The target is a propanediol utilization protein from Secundilactobacillus.

Target sequence: MDNLMARVVEKIQQRQTQFHQVVYSETLNAPEIQVFIDNANVDVMTTPLNFLRDLYQLNSDNDWVKWVMKGFEYDIQFRFEVSDEVSRFIPIKMIRDWPLLFVVDAKRPVYSLEEHVISRGRIAQLPDQSVVVLLRNQNLTSEAADLVRSKDIQLQVRNDAECIWQK

Starting minibinder: SEEERWRRQRREREERRAERRPSREELAAIVERILEQHPDADAQEVFGRLLIAGIPPNYRDVAEVLRAVRR

Predicted starting complex, target first:
Amino acid sequence: MDNLMARVVEKIQQRQTQFHQVVYSETLNAPEIQVFIDNANVDVMTTPLNFLRDLYQLNSDNDWVKWVMKGFEYDIQFRFEVSDEVSRFIPIKMIRDWPLLFVVDAKRPVYSLEEHVISRGRIAQLPDQSVVVLLRNQNLTSEAADLVRSKDIQLQVRNDAECIWQK
Amino acid sequence: SEEERWRRQRREREERRAERRPSREELAAIVERILEQHPDADAQEVFGRLLIAGIPPNYRDVAEVLRAVRR
Repeated sequence: MDNLMARVVEKIQQRQTQFHQVVYSETLNAPEIQVFIDNANVDVMTTPLNFLRDLYQLNSDNDWVKWVMKGFEYDIQFRFEVSDEVSRFIPIKMIRDWPLLFVVDAKRPVYSLEEHVISRGRIAQLPDQSVVVLLRNQNLTSEAADLVRSKDIQLQVRNDAECIWQK
Repeated sequence: SEEERWRRQRREREERRAERRPSREELAAIVERILEQHPDADAQEVFGRLLIAGIPPNYRDVAEVLRAVRR
């Protein structure tokens, strides 16, 4: 009995630490559901803007959107790797509220902060080398701006809170 | 390690999202309004509509509330 329970616990722990990487492609079928059974972490590489728009609109005609929505049911931790250019169009609601992580150039996690005035303490909570998306009505204190520089944080200033898929 | 960094980042994101979640009662009211306009919505559709509305949902909670509301 103890040996069987120990093996079950080990397999559960292995799933929790395993990563599965997949490259997004419009011409390929979405991956199978077995991916979610075997892995708790899924890394979607080369994520283009048109897929993120389909996902944000919940466009089920795109089989990859259906696949991601099923992954949420399995409590999958999705990471979407995007280019710097694509990252500038991700809706702020998607960055803050969706159970996803966006990563620029495979190394810079993307954050959006809620405060109108952003303190040093708030910036201290973020990983070094993050991307922080700001609205025009948000301001950093002088101390926060110093910390942004020392942590190598990139700031992206946006005109509005909602990406409307301009152009 | 990078794996530990990712786990820590995910935990922090989940904690912050959890702080903004509606109460069980609030969620039930929102789900009922969704069902008024979309009476055949399944849990996945309800979850997606909450995402669009900017409400940070937990899928398990949505599924439970949906079952409770439909009784």

All structures and outcomes here were computed rather than measured, so they amount to a model's forecast of binding.

Trial 1 made three changes to the starting binder, the initial incumbent: Glu2Lys and Arg20Phe in helix 1, and Leu51Tyr in helix 3. Glu2 had grazed target Arg79, Arg20 had formed salt bridges with target Asp97 and Glu114, and Leu51 had packed against target Phe72, Trp98 and Pro99, with a backbone hydrogen bond to Trp98. The calculation strongly disfavored the variant and could not place it reliably on the target. Lost salt bridges or crowding by the bulky tyrosine might have been responsible, but the changes could not be separated.

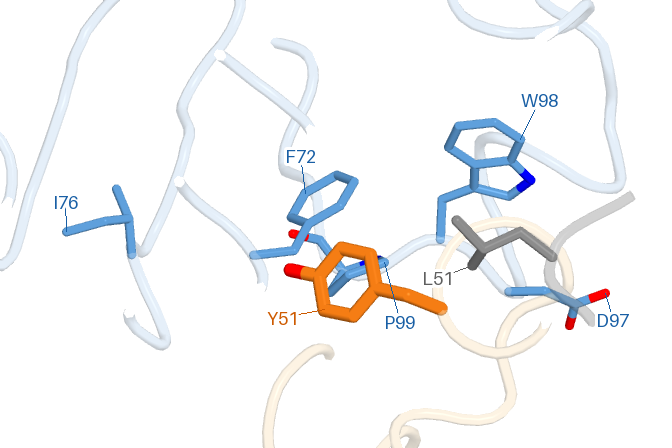
Leu51Tyr on the earlier design's pose near target Phe72, Trp98 and Pro99, with the old side chain gray, the new one orange and target residues blue. Here and below, any dashes link polar atoms that lie close in one sampled model; the discussion ignores those that don't recur across predictions.

Trial 2 combined Arg13Pro, Arg16Glu and Arg17Ala in helix 1. Arg13 had hydrogen-bonded to the backbone of target Ile95 and packed on Leu101. Arg16 had paired with target Glu114 while lying near the like-charged Arg122, and Arg17 had bonded to the backbone of target Asp97 and rested on Pro99. The calculation was indifferent, and the incumbent stayed. Pro13 and Ala17 made no steady contact, and Glu16 only brushed target Gln125. The binder shifted, however, bringing its Glu2 against target Phe19 and its Arg5 to the backbone of target Ala106, which may have offset the losses.

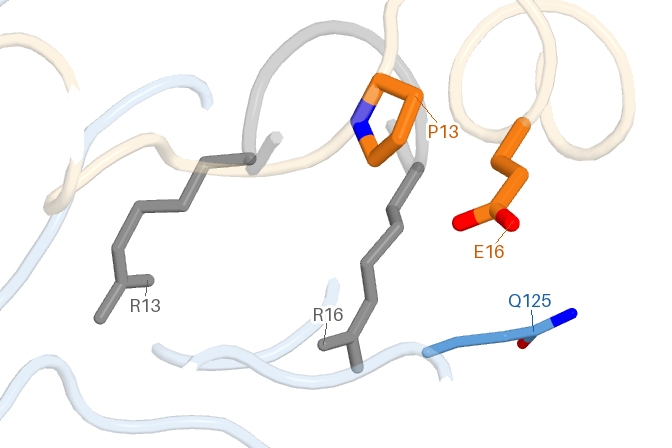
Arg13Pro and Arg16Glu with target Gln125, the old binder laid onto the new pose.

Trial 3 tested Glu2Leu alone, at the tip of helix 1, where the glutamate had only skimmed target Arg79. It was neither favored nor disfavored. Leu2 made an equally faint contact with target Ala106, suggesting a position too peripheral for either charge or hydrophobicity to matter much.

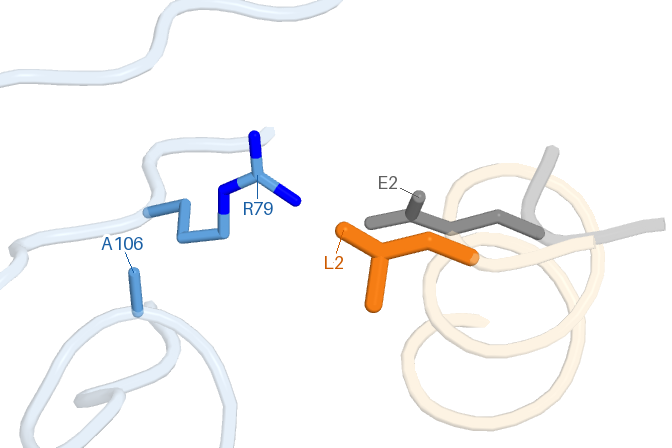
Glu2Leu with target Arg79 and Ala106.

Trial 4 paired Arg20Ala with Leu51Asp, replacing the arginine that bridged target Asp97 and Glu114 and the leucine that lay against target Phe72, Trp98 and Pro99. This pair was heavily disfavored, and no dependable bound structure emerged. Burying a carboxylate among nonpolar rings is generally costly because it must give up its water, so Asp51 was a plausible culprit, though the salt bridges had been removed too.

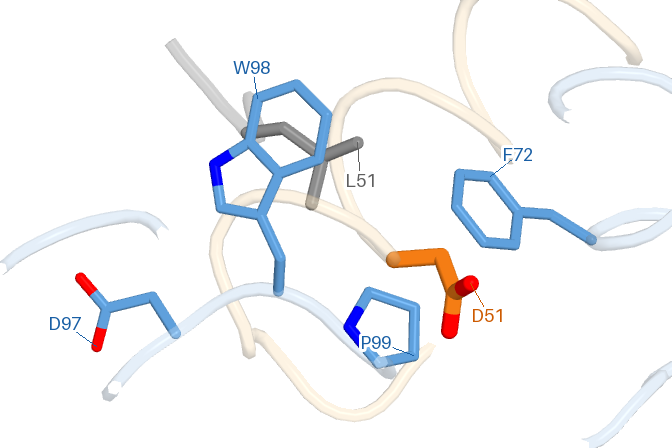
Leu51Asp on the earlier design's pose, with target Phe72, Asp97, Trp98 and Pro99.

In trial 5, helix 1 received Arg10Asn, Arg16Ile and Arg20Thr. Arg10 had hydrogen-bonded to target Asn41 and packed on Gln77, while Arg16 and Arg20 had both paired with target Glu114, and Arg20 with Asp97 as well. The result was level with the incumbent. Asn10 and Thr20 hardly reached the target, but Ile16 packed on target Tyr111 and Leu126, perhaps compensating. Since Arg20 could be spared here, suspicion for trials 1 and 4 shifted toward position 51.

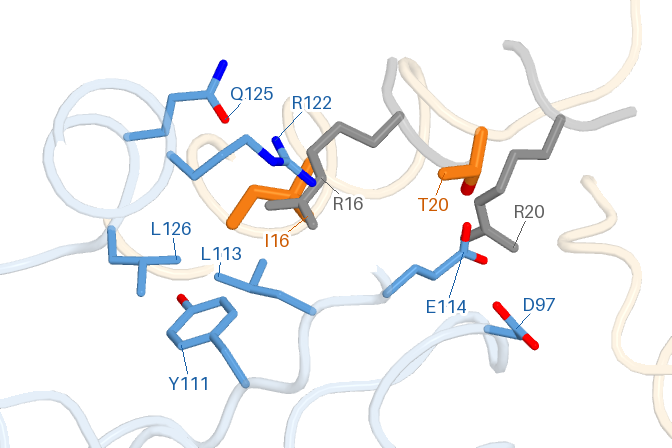
Arg16Ile and Arg20Thr with target Asp97, Tyr111, Glu114 and Leu126.

Trial 6 introduced Arg10Lys and Leu51Ile. The arginine had contacted target Asn41 and Gln77, and the leucine had sat against target Phe72, Trp98 and Pro99. The calculation disfavored the pair and left its placement uncertain. Isoleucine is as hydrophobic as leucine but branches closer to the backbone, so the site may have required a particular shape. That would fit all three replacements of Leu51, although none was tested alone.

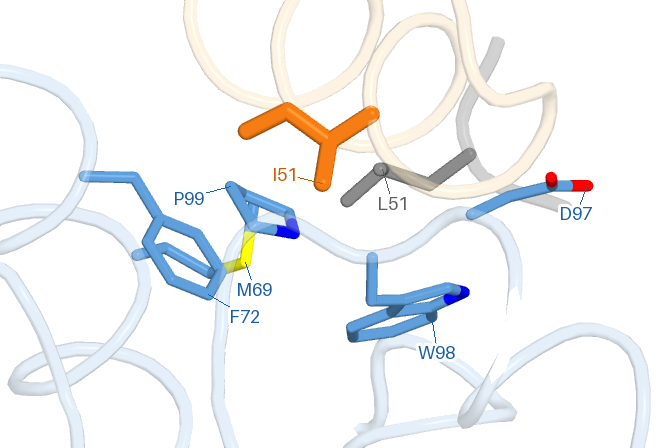
Leu51Ile with target Phe72, Trp98 and Pro99.

Trial 7 made the single change Ile52Gln in helix 3, where the isoleucine had packed on target Leu58. The calculation favored it, and it became the incumbent. Gln52 kept the Leu58 contact and added a hydrogen bond to the backbone of target Tyr56. A glutamine can pack with its methylene groups while its amide finds a polar partner, which probably suited this spot. The bond did not persist in later models, so that explanation remained tentative.

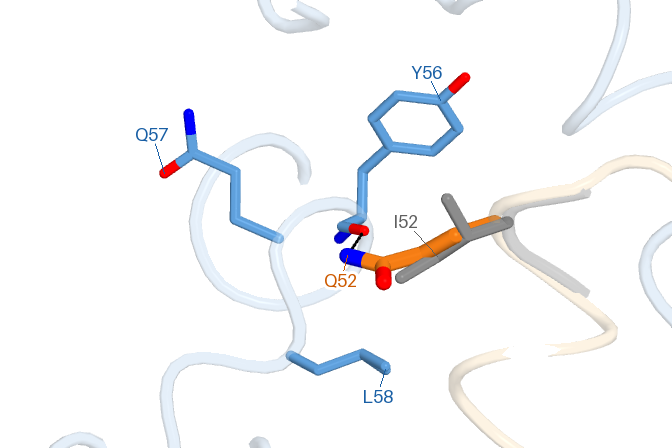
Ile52Gln with target Tyr56, Gln57 and Leu58.

Trial 8 brought together Glu3Asp in helix 1, Phe47Tyr in helix 3 and Tyr59Phe in helix 4. Glu3 had lacked a steady partner, Phe47 had packed on target Phe72, and Tyr59 had lain against target Glu73. No preference emerged. Both new rings kept the same partners, and Asp3 just reached target Phe19, while binder Arg5 and Gln9 each lost a contact. The rings apparently served with or without a hydroxyl.

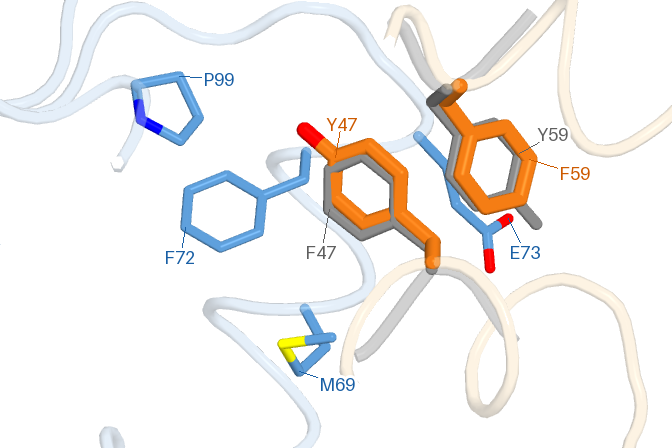
Phe47Tyr and Tyr59Phe with target Met69, Phe72, Glu73 and Pro99.

Trial 9 tried Trp6Phe and Gln9Met in helix 1. Trp6 had spread across target Phe19, Asn41, Gln77, Arg79 and Leu101, also hydrogen-bonding to Asn41, and Gln9 had packed on target Pro109. The calculation rated the variant about equal to the incumbent. Phe6 settled against target Arg79 and Val103, Met9 stayed on Pro109, and binder Pro56 gained a contact with target Asp97. A smaller ring was thus tolerated in this combination, despite covering less of the target.

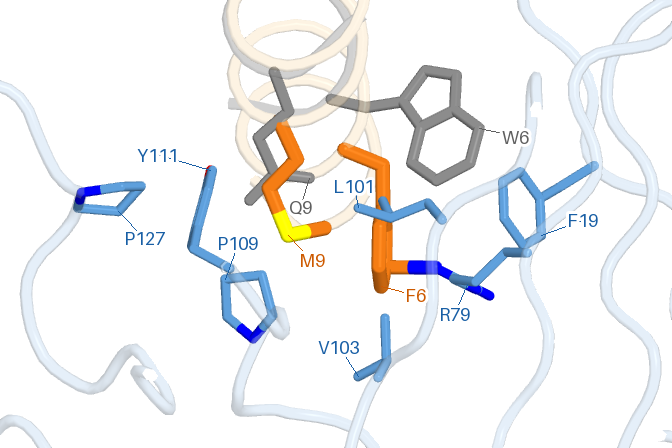
Trp6Phe and Gln9Met with target Phe19, Arg79, Val103 and Pro109.

Trial 10 combined Arg10Phe and Arg16Asp. Arg10 had still been touching target Asn41 and Gln77, while Arg16 had formed salt bridges with target Glu114 and Glu115 but pressed against target Arg122. The pair was strongly favored and became the new incumbent, retaining Gln52. Phe10 packed on target Gln77, Pro99, Leu100 and Leu101, whereas Asp16 barely met Arg122. Nearby, binder Arg17 moved its hydrogen bond from the backbone of target Asp97 to that of Trp98. The ring probably covered a nonpolar patch that arginine, asparagine and lysine suited less well. Relief of repulsion from Arg122 may also have helped, although the earlier variants lacking Arg16 had brought no gain, and neither change was isolated.

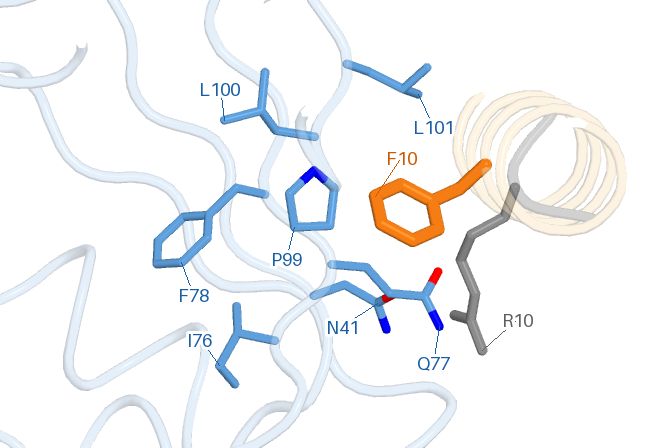
Arg10Phe with target Asn41, Gln77, Pro99, Leu100 and Leu101.

Trial 11 tested Trp6Tyr alone. In the incumbent, the tryptophan had packed on target Phe19, Asn41, Val42, Asp43 and Arg79. The change was disfavored. Tyr6 lost Val42 and Asp43, but reached Leu101 and hydrogen-bonded to the backbone of target Gln77 and Arg79. Because phenylalanine had been tolerated in an earlier background, ring size alone was an incomplete explanation. The new bonds may not have repaid the cost of taking the hydroxyl out of water.

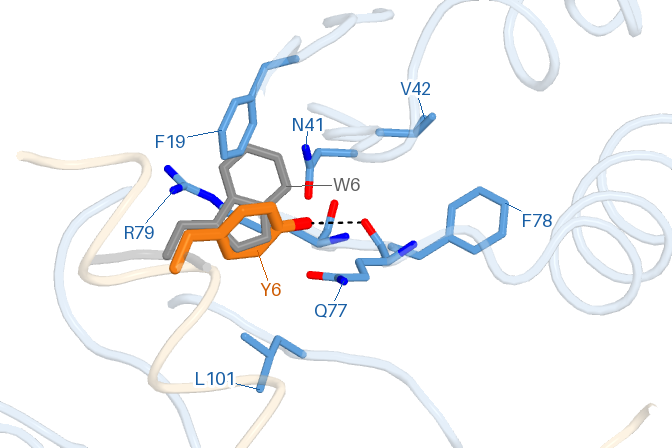
Trp6Tyr with target Phe19, Asn41, Val42, Gln77, Arg79 and Leu101.

Trial 12 made the change Arg13Ala, trimming a side chain that had bonded to the backbone of target Ile95 and Val110 and packed on Leu101 and Tyr111. The calculation leaned neither way. Ala13 retained only a glancing contact with Tyr111. As in trial 2, the arginine seemed dispensable, showing that a well-connected residue need not add much to predicted binding.

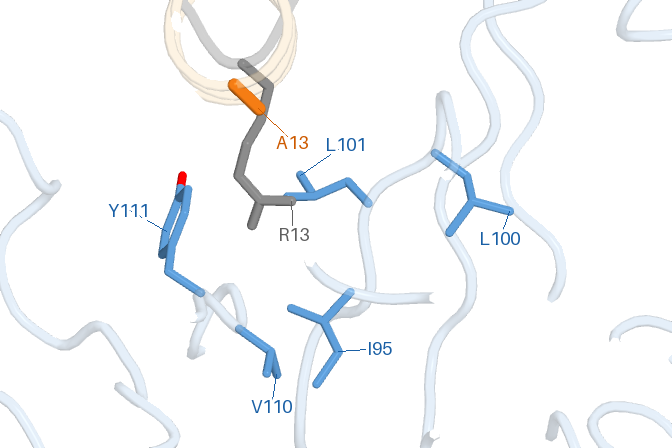
Arg13Ala with target Ile95, Leu101, Val110 and Tyr111.

Trial 13 introduced Gln44Met in helix 3, where the glutamine had rested on target Met69. The outcome was essentially a tie. Met44 packed on target Met69 and Glu73, while binder Arg17 lost its contact with target Pro99. A nonpolar side chain evidently fitted here, but without a net predicted benefit.

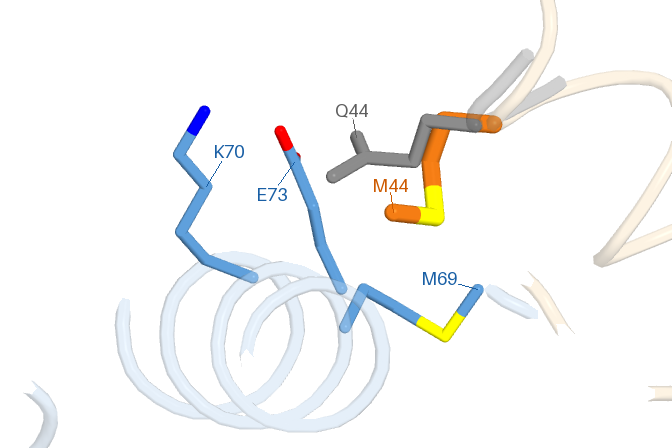
Gln44Met with target Met69, Lys70 and Glu73.

Trial 14 combined Arg17Asn and Arg20Tyr with Pro56Glu in the loop after helix 3. Arg17 had lain along target Asp97, Trp98 and Pro99, bonding to the Trp98 backbone. Arg20 had bonded to the backbone of target Arg96 and paired with Asp97 and Glu114, and Pro56 had also packed on Asp97. The calculation disfavored this set by a wide margin and found no convincing binding mode. Each arginine had been replaced before without a net penalty, but removing both while adding a carboxylate near Asp97 may have made this acidic region repulsive. Losing the proline could also have loosened the loop.

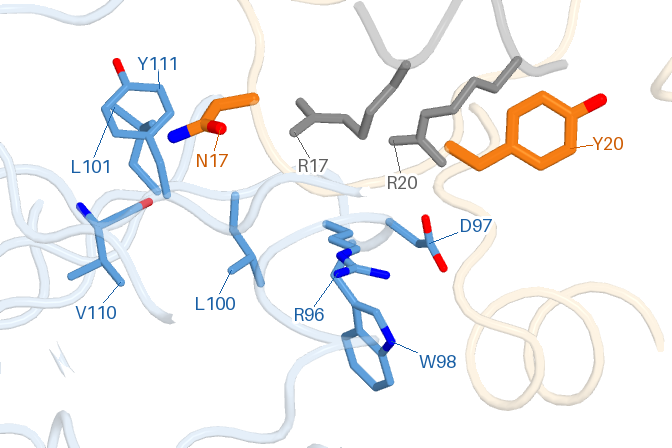
Arg20Tyr and Arg17Asn on the earlier design's pose, with target Arg96, Asp97 and Trp98.

Trial 15 made the changes Arg7Phe in helix 1 and Gln52Phe in helix 3. Arg7 had packed on target Phe19, and Gln52 on target Leu58. The variant was strongly disfavored. Phe7 left Phe19 for target Asn41, while Phe52 packed on target Gln57 and Leu58 and made a backbone hydrogen bond to Lys93. These contacts did not explain so large a drop, and either ring could have been responsible.

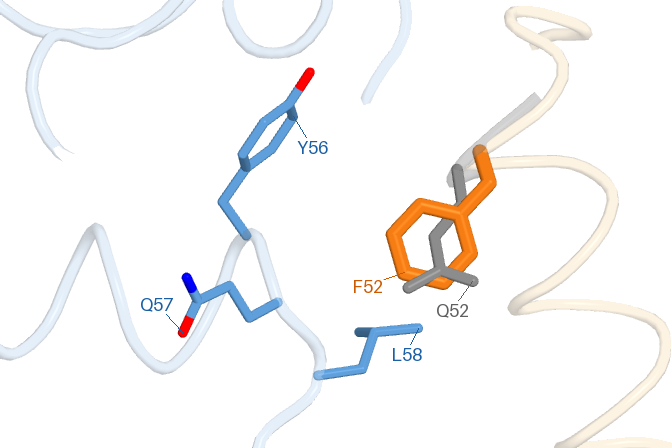
Gln52Phe with target Tyr56, Gln57 and Leu58.

Trial 16 applied Arg7Gln, Gln9Glu and Gln44Leu, at positions that had packed on target Phe19, Pro109 and Met69, respectively. The calculation favored the trio, which became the incumbent. Gln7 kept Phe19 and added a hydrogen bond to the backbone of target Gln16, Glu9 remained on Pro109, and Leu44 packed on both Met69 and Lys70. Binder Trp6 also regained target Leu101, while Arg13 lost its bond to target Ile95. The new hydrogen bond and the leucine's packing were plausible contributors, but no single change could be credited.

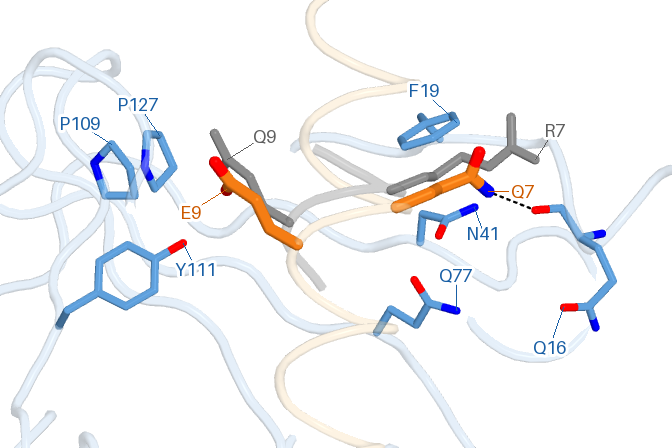
Arg7Gln and Gln9Glu with target Gln16, Phe19 and Pro109.

That incumbent was the best design overall, carrying Arg7Gln, Gln9Glu, Arg10Phe, Arg16Asp, Gln44Leu and Ile52Gln. The calculation strongly favored it over the start and modelled its interface with confidence.

Final sequence: SEEERWQREFREREEDRAERRPSREELAAIVERILEQHPDADALEVFGRLLQAGIPPNYRDVAEVLRAVRR

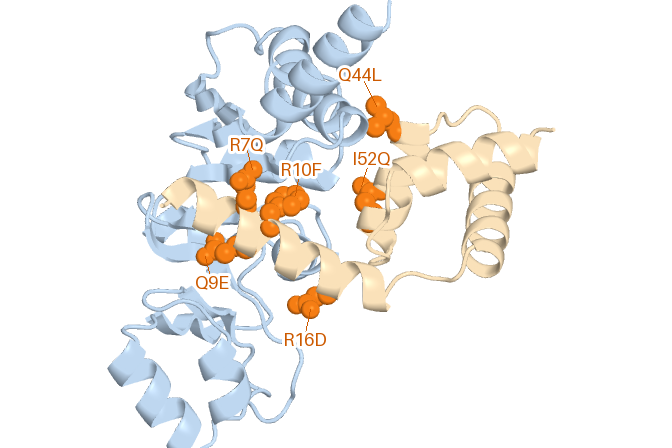
The final complex, with the target pale blue, the binder pale orange and the side chains that differ from the start as orange spheres.

For this target, the predictions favored a binder with two main contact areas. On helix 1, they favored tryptophan at position 6 across target Phe19, Asn41 and Arg79, and phenylalanine at position 10 on target Pro99, Leu100 and Leu101, the latter tested together with aspartate at 16. On helices 3 and 4, the best design held leucine at 51 against target Trp98, leucine at 44 on Met69, and aromatic rings at 47 and 59 on Phe72 and Glu73. At positions 7 and 52, designs with glutamine were preferred, plausibly because it can both pack and reach the target's backbone. Positions 2 and 13 were forgiving. The predictions argued against tyrosine at 6 and, with less certainty because the changes came in groups, against replacing Leu51, placing phenylalanines at 7 and 52, or removing both Arg17 and Arg20 while adding negative charge near target Asp97.